Designing a minibinder against a MaoC-like protein

An arginine stands on a helix of our target, a MaoC-like domain-containing protein from a Betaproteobacteria bacterium. Its long, positively charged side chain lies near other arginines, with a stretch of hydrophobic surface beyond. What should an 86-residue minibinder set against such a site? All structures and binding effects here are computed estimates that would still need testing at the bench.

The target sequence: MNAELAAASLGTEFRGRPRKLTHARALALSGGPFDLPVWPEKNLHTDRDAAREAGLAEIVVSGTQWVGYTVGLLVELCGPAWFAHGEIEHRITRSVPIDETLMPVATLAARESVPSGVRVVFSVRCENGAGEQVLVGKASCLLPVGSER

The starting binder: MLFDKDHFRLKPEDRNDASVFLVTLSQVQDYLEGDISPEELINAVRALKKAYGNRKLFKKIAKRIVRIIPDDDLRKELIEILTKED

This is the structural model for those sequences.
């Protein structure tokens, strides 16, 4: 368990790294396997002409990209216990054009001592530069004895 | 929500594989943007490999993610970490 989480009161916000969603980041997720004969694949997440044909002014970033940023924050807070006991439900609530900056946020909503350790519950969101939510959700993790310290 | 549709199964291991893939991808992207150093990326990938023992997933990650890294020595080291059997 992260030391800041161990000391935190309910309602504490944990903010992850802000990330600008550059074309390089979009290609890394949405460009397909790099060993394809034609890499990157052209689609609405990688190619402006393909986005225009779909009726968009710009490339839009796949929502799974900032799901990764949100889960990365939860791994940072919960440590290895996340991979054994972590759970998340989420919704993507806005599209995000390329070059937007996003920041994941986890708010500590509950903490419960149980015989096997501590269960923590977060509300999660991801925000754009205007403070609008592009992801909302809820996550929980059992932190076994010895990890809550 | 990742598990709203019938073709997205609710098995914990399937959800955890997607999480590991996306977290590793985020770290590679952070390196490509200069947000973390090569040493930080190596350490993060090594820690993730130790924390999550799924050889098929890490071979898939190696094929898809770390081969976009232009530095040949770093790329080879990351592939070795991800594909080495324990």

Every substitution is in the binder, and each trial is compared with the parent sequence, the best design up to that point.

Trial 1 makes L22→Y, Q29→W and D30→Q in the binder's second helix. L22 rests on target T64, V67 and G68, Q29 hydrogen-bonds to target Y69 and the R25 backbone, and D30 forms salt bridges with target R17, R19 and R25. Would this hurt the binder's grip?

Prediction: Yes, it would weaken binding. The binder shifts, Y22 loses target G68, W29 makes contact without hydrogen bonds, and Q30 turns to the target's G72 backbone. Giving up charge pairing while adding bulk probably costs the fit.

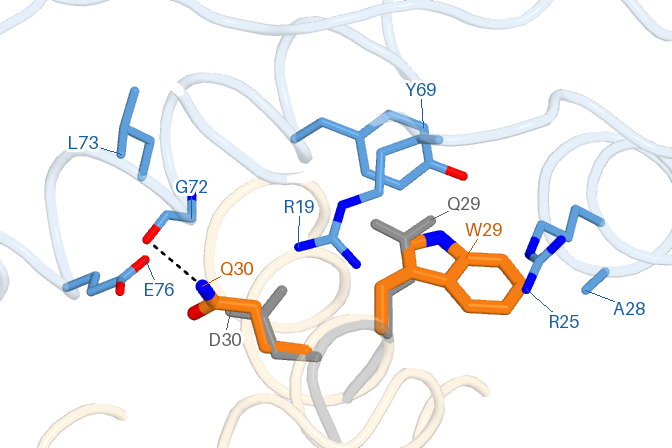
Q29→W and D30→Q near target R19, R25, Y69 and G72, with the old binder laid onto the new pose, old side chains gray, new ones orange and target residues blue. Here and below, any dashes link polar atoms that lie close in one sampled model; the text goes by what most predictions agree on, which may be fewer bonds.

Trial 2 makes L25→A and E33→Y. L25 lies against target A28 and L29, while E33 hydrogen-bonds to target T22 and leans on R25. Where does this variant land relative to the parent sequence?

Prediction: Below it. Y33 keeps the hydrogen bond, but A25 only grazes target L29. Lost hydrophobic contact and lost negative charge beside an arginine could both contribute.

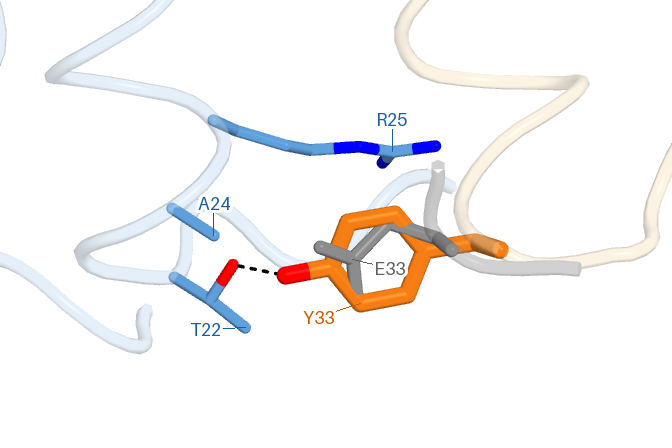
E33→Y beside target T22, A24 and R25.

Trial 3 makes D35→N and R67→Y. The binder's loop residue D35 pairs with target R25 and hydrogen-bonds through its backbone to R17; R67, in the fourth helix, touches target F34. Does this variant outperform the parent sequence?

Prediction: No, it underperforms. Y67 still meets target F34, but neutral N35 merely rests on target R17. Binder E33 takes up the salt bridge to R25 and loses its hydrogen bond to T22, so the rearrangement seems a poor replacement.

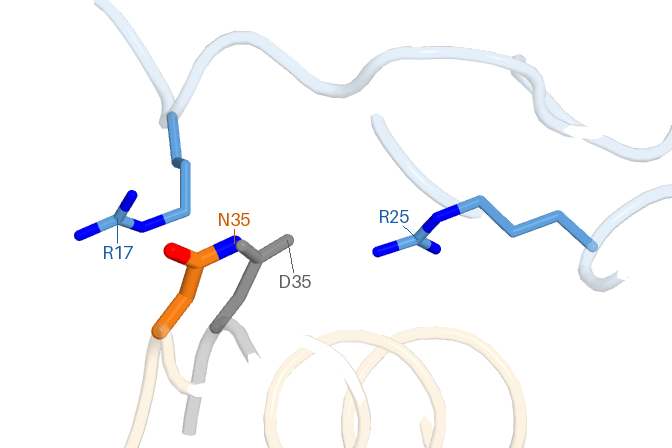
D35→N beside target R17 and R25.

Trial 4 makes D30→E, E33→A and I68→M. D30 engages the target's arginine cluster, E33 holds target T22, and I68 sits against target A28 and W39. Would these changes loosen the binder's hold?

Prediction: Yes, binding would weaken. In a shifted pose, E30 pairs only with target R19, A33 cannot hydrogen-bond to T22, and M68 loses W39. Glutamate keeps the charge, but its extra length may misplace it.

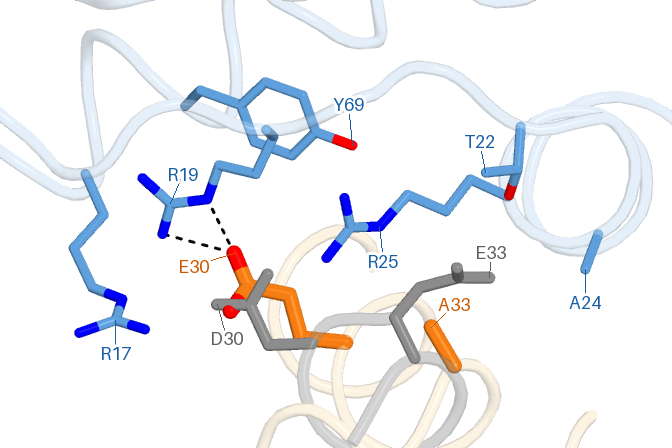
D30→E and E33→A near target R17, R19, T22 and R25.

Trial 5 makes S26→D, D30→N and E33→L. The small S26 lies against target Y69, while D30 and E33 face the arginines and T22. Where does this variant land?

Prediction: Below the parent sequence. The binder cannot be placed reliably, so there are no new contacts to read. An acid at 26 may be unable to replace those removed farther along the helix.

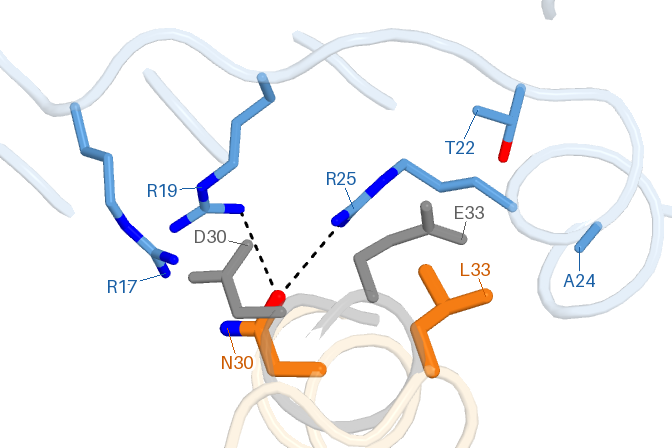
D30→N and E33→L near target R17, R19, T22 and R25.

Trial 6 makes L25→K, E33→D and D35→E. L25 covers target A28 and L29, and both acids contact target R25. Does this variant bind better than the parent sequence?

Prediction: No, it underperforms by a wide margin, and its position on the target is uncertain. Lysine brings charge to a hydrophobic spot, and both acids change reach; either could be responsible.

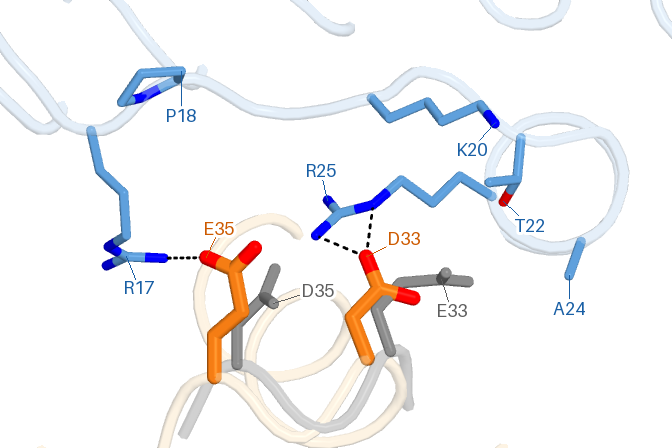
E33→D and D35→E near target R17, T22 and R25.

Trial 7 makes S26→F, D30→M and E33→L, returning to the binder residues that meet target Y69, the arginines and T22. Would this hurt the binder's grip?

Prediction: Yes, it would weaken binding greatly. No dependable arrangement emerges. Hydrophobic side chains cannot balance the arginines' charge, and phenylalanine may crowd the space serine occupied.

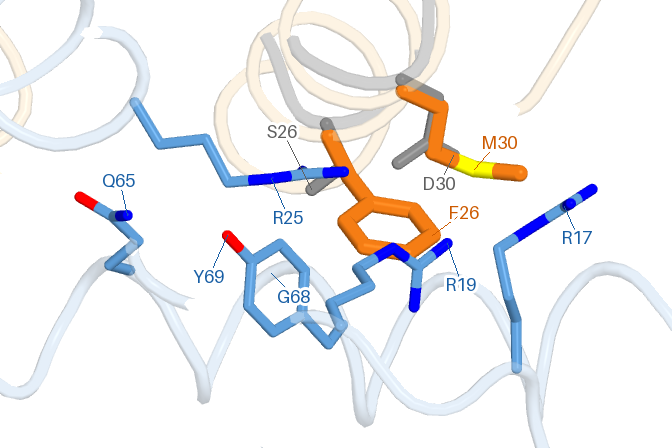
S26→F and D30→M near target R19, R25 and Y69, with the variant laid onto the earlier design's pose.

Trial 8 makes V23→L and R67→I. V23 touches target V71, and R67 touches target F34. Where does this pair land relative to the parent sequence?

Prediction: On par, so the parent sequence stays. L23 reaches target F83 instead, and I67 keeps F34. Binder Q29 trades its hydrogen bond to target Y69 for one to Q65. These exchanges appear to balance.

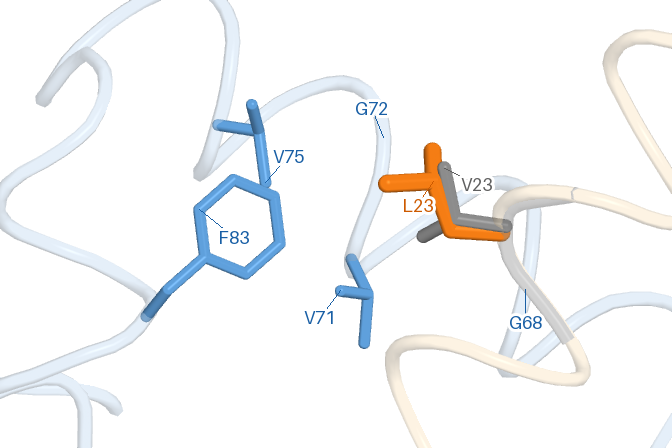
V23→L near target V71, V75 and F83.

Trial 9 makes D4→E and L25→I. D4, in the first helix, has no lasting contact with the target; L25 rests on target A28 and L29. Does this variant outperform the parent sequence?

Prediction: Yes, it outperforms, and both substitutions carry forward. I25 keeps the same partners, and E4 makes no stable contact. Binder Q29 settles against target Q65 and Y69, and binder K63 pairs with target D35. Isoleucine's branching may adjust the fit, though the two substitutions cannot be separated.

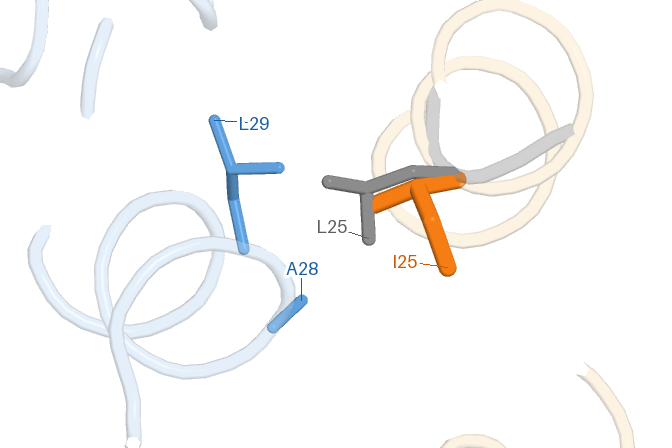
L25→I beside target A28 and L29.

Trial 10 makes F8→P, I25→V and L32→M. In the new parent sequence, F8 touches target T64, I25 covers A28 and L29, and L32 brushes A24 and A28. Would this loosen the binder's hold?

Prediction: Yes, binding would weaken sharply. P8 meets target H90, V25 loses A28, and M32 finds no regular partner. Proline may disturb the first helix, while valine probably underfills its site.

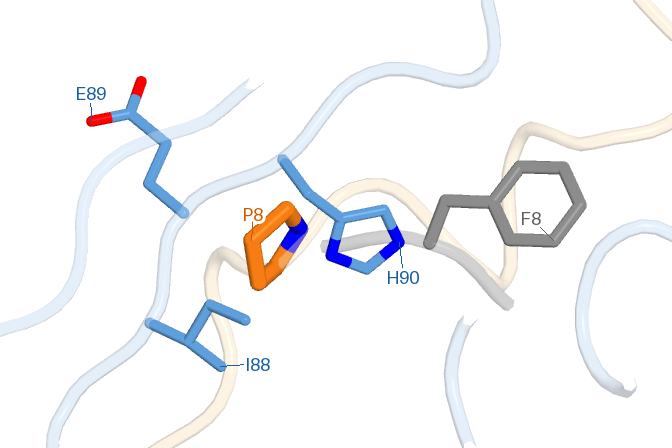
F8→P near target I88, E89 and H90, with the old binder laid onto the new pose.

Trial 11 makes L32→W and D35→Q. L32 only skims target A24 and A28, while binder D35 rests on target R17 and pairs with R25. Where does this variant land?

Prediction: Far below the parent sequence. W32 presses against both alanines, but binder I25 loses target A28, and Q35 offers R25 a hydrogen bond in place of a salt bridge. The added bulk may displace a useful neighbor just as the charge pairing disappears.

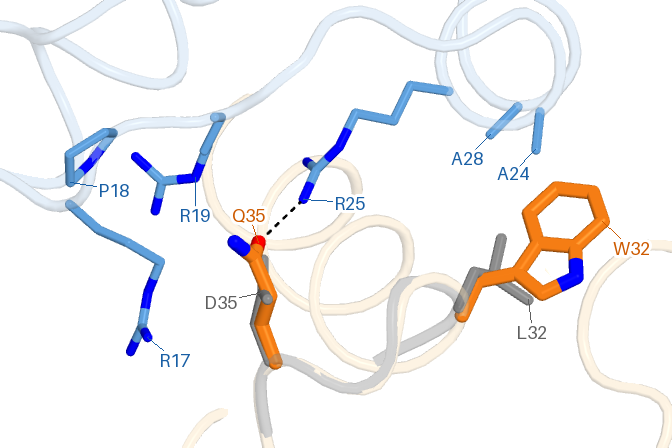
D35→Q and L32→W near target R17, A24, R25 and A28.

Trial 12 makes M1→N and R15→E. M1 has no persistent target contact in this parent sequence, and R15 just reaches target G86 and E87. Does this variant bind better?

Prediction: No, they perform alike, and neither substitution is kept. Neither new side chain engages the target, which suggests these peripheral positions contribute little.

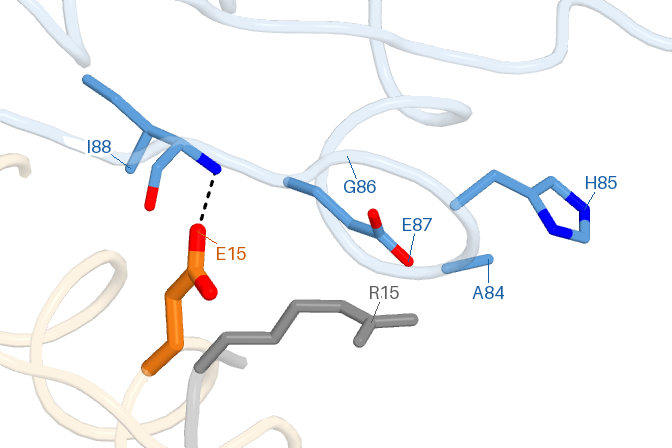
R15→E near target H85, G86 and E87.

Trial 13 makes E4→D, F21→W and V23→A. E4 has no stable partner, F21 grazes target L29, and V23 sits on target V71. Would this hurt the binder's grip?

Prediction: Yes, it would weaken binding considerably. None of the new residues holds a contact. Binder I25 also leaves target A28 and L29, and binder N16 loses its hydrogen bond to the F83 backbone. Shrinking one side chain and enlarging another may unseat the second helix.

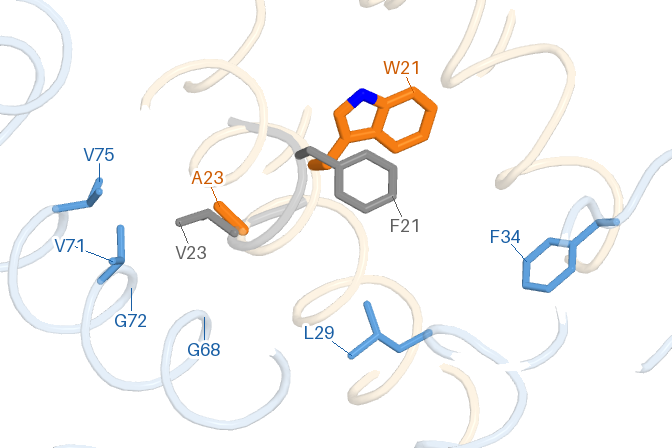
V23→A and F21→W near target L29, F34 and V71.

Trial 14 makes S19→R, K60→R and R67→N. S19 hydrogen-bonds to target W82 and touches F83, K60 has no regular partner, and R67 now bonds to the backbone of target F34 and L36 while resting on W39. Where does this variant land?

Prediction: On par with the parent sequence, which stays. Binder R19 meets target V71, R60 meets F34, and N67 keeps W39. The new surface contact may offset the lost hydrogen bonds.

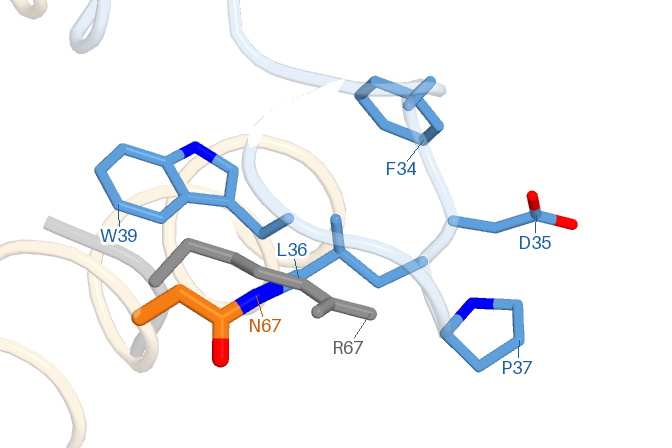
R67→N near target F34, L36 and W39.

Trial 15 makes F8→E, A51→M and P70→K. F8 touches target T64, A51 in the third helix scarcely reaches target P80 and F83, and P70 sits in a loop without lasting contact. Does this variant outperform the parent sequence?

Prediction: Yes, it outperforms, and all three substitutions carry forward. The binder shifts, bringing E8 against target E89 and M51 against P80 and F83; K70 remains unengaged. Binder Y52 also gains target F83, and V23 gains G72. Methionine plausibly fills space that alanine left open, though no trial isolates it.

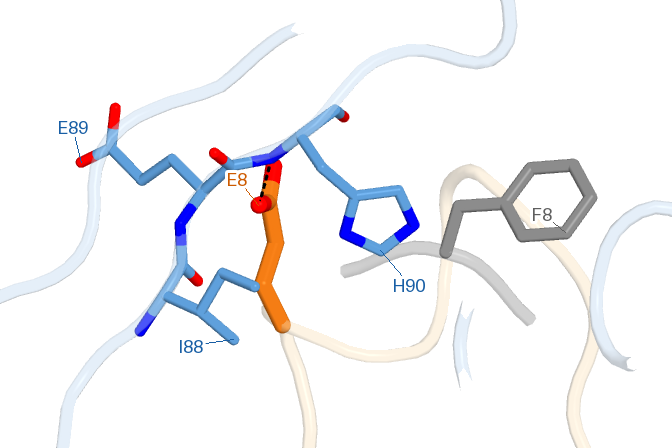
F8→E near target I88, E89 and H90, with the old binder laid onto the new pose.

Trial 16 makes L2→F and N16→K. L2 has no consistent partner, while N16 rests on target F83 and hydrogen-bonds to its backbone. Would this loosen the binder's hold?

Prediction: Yes, it would weaken binding. The pose moves, F2 only brushes target I92 and R94, and K16 bonds to the A84 backbone instead. Lysine may be too long to reproduce asparagine's fit against F83.

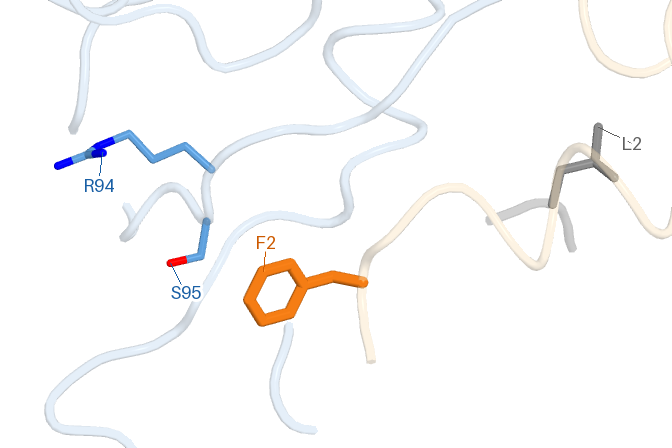
L2→F near target R94 and S95, with the old binder laid onto the new pose.

The best design is therefore the trial 15 variant, carrying D4→E, F8→E, L25→I, A51→M and P70→K. It is predicted to bind far better than the start, with a confidently modelled interface.

Its sequence: MLFEKDHERLKPEDRNDASVFLVTISQVQDYLEGDISPEELINAVRALKKMYGNRKLFKKIAKRIVRIIKDDDLRKELIEILTKED

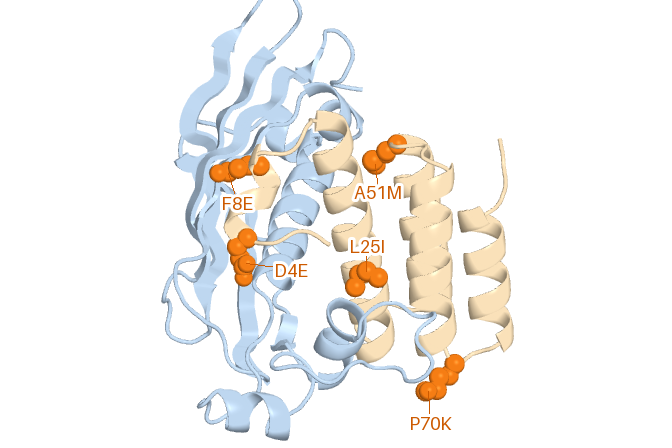
The final complex, with the target pale blue, the binder pale orange and side chains that differ from the start as orange spheres.

So what does this target want? The predictions favor acids facing its arginines: binder D30 against R17, R19 and R25, D35 against R25, and E33 against T22 and R25. Every variant that neutralizes or resizes these acids fares worse, although always alongside other substitutions. Nearby, the favored designs keep a small S26 and a hydrogen-bonding Q29 against target Y69.

Beyond the charges, the predictions favor medium-sized hydrophobic side chains: binder I25 on target A28 and L29, L22 on T64 and G68, V23 on V71, and I68 on A28 and W39. Binder V20, L48, M51 and Y52 gather around target F83, whose backbone bonds to binder N16. Positions 1, 15 and 67 appear more forgiving. The predictions argue against shrinking 23 or 25, putting charge at 25, forcing large aromatics into the second helix, or offering the arginines hydrophobic side chains in place of acids.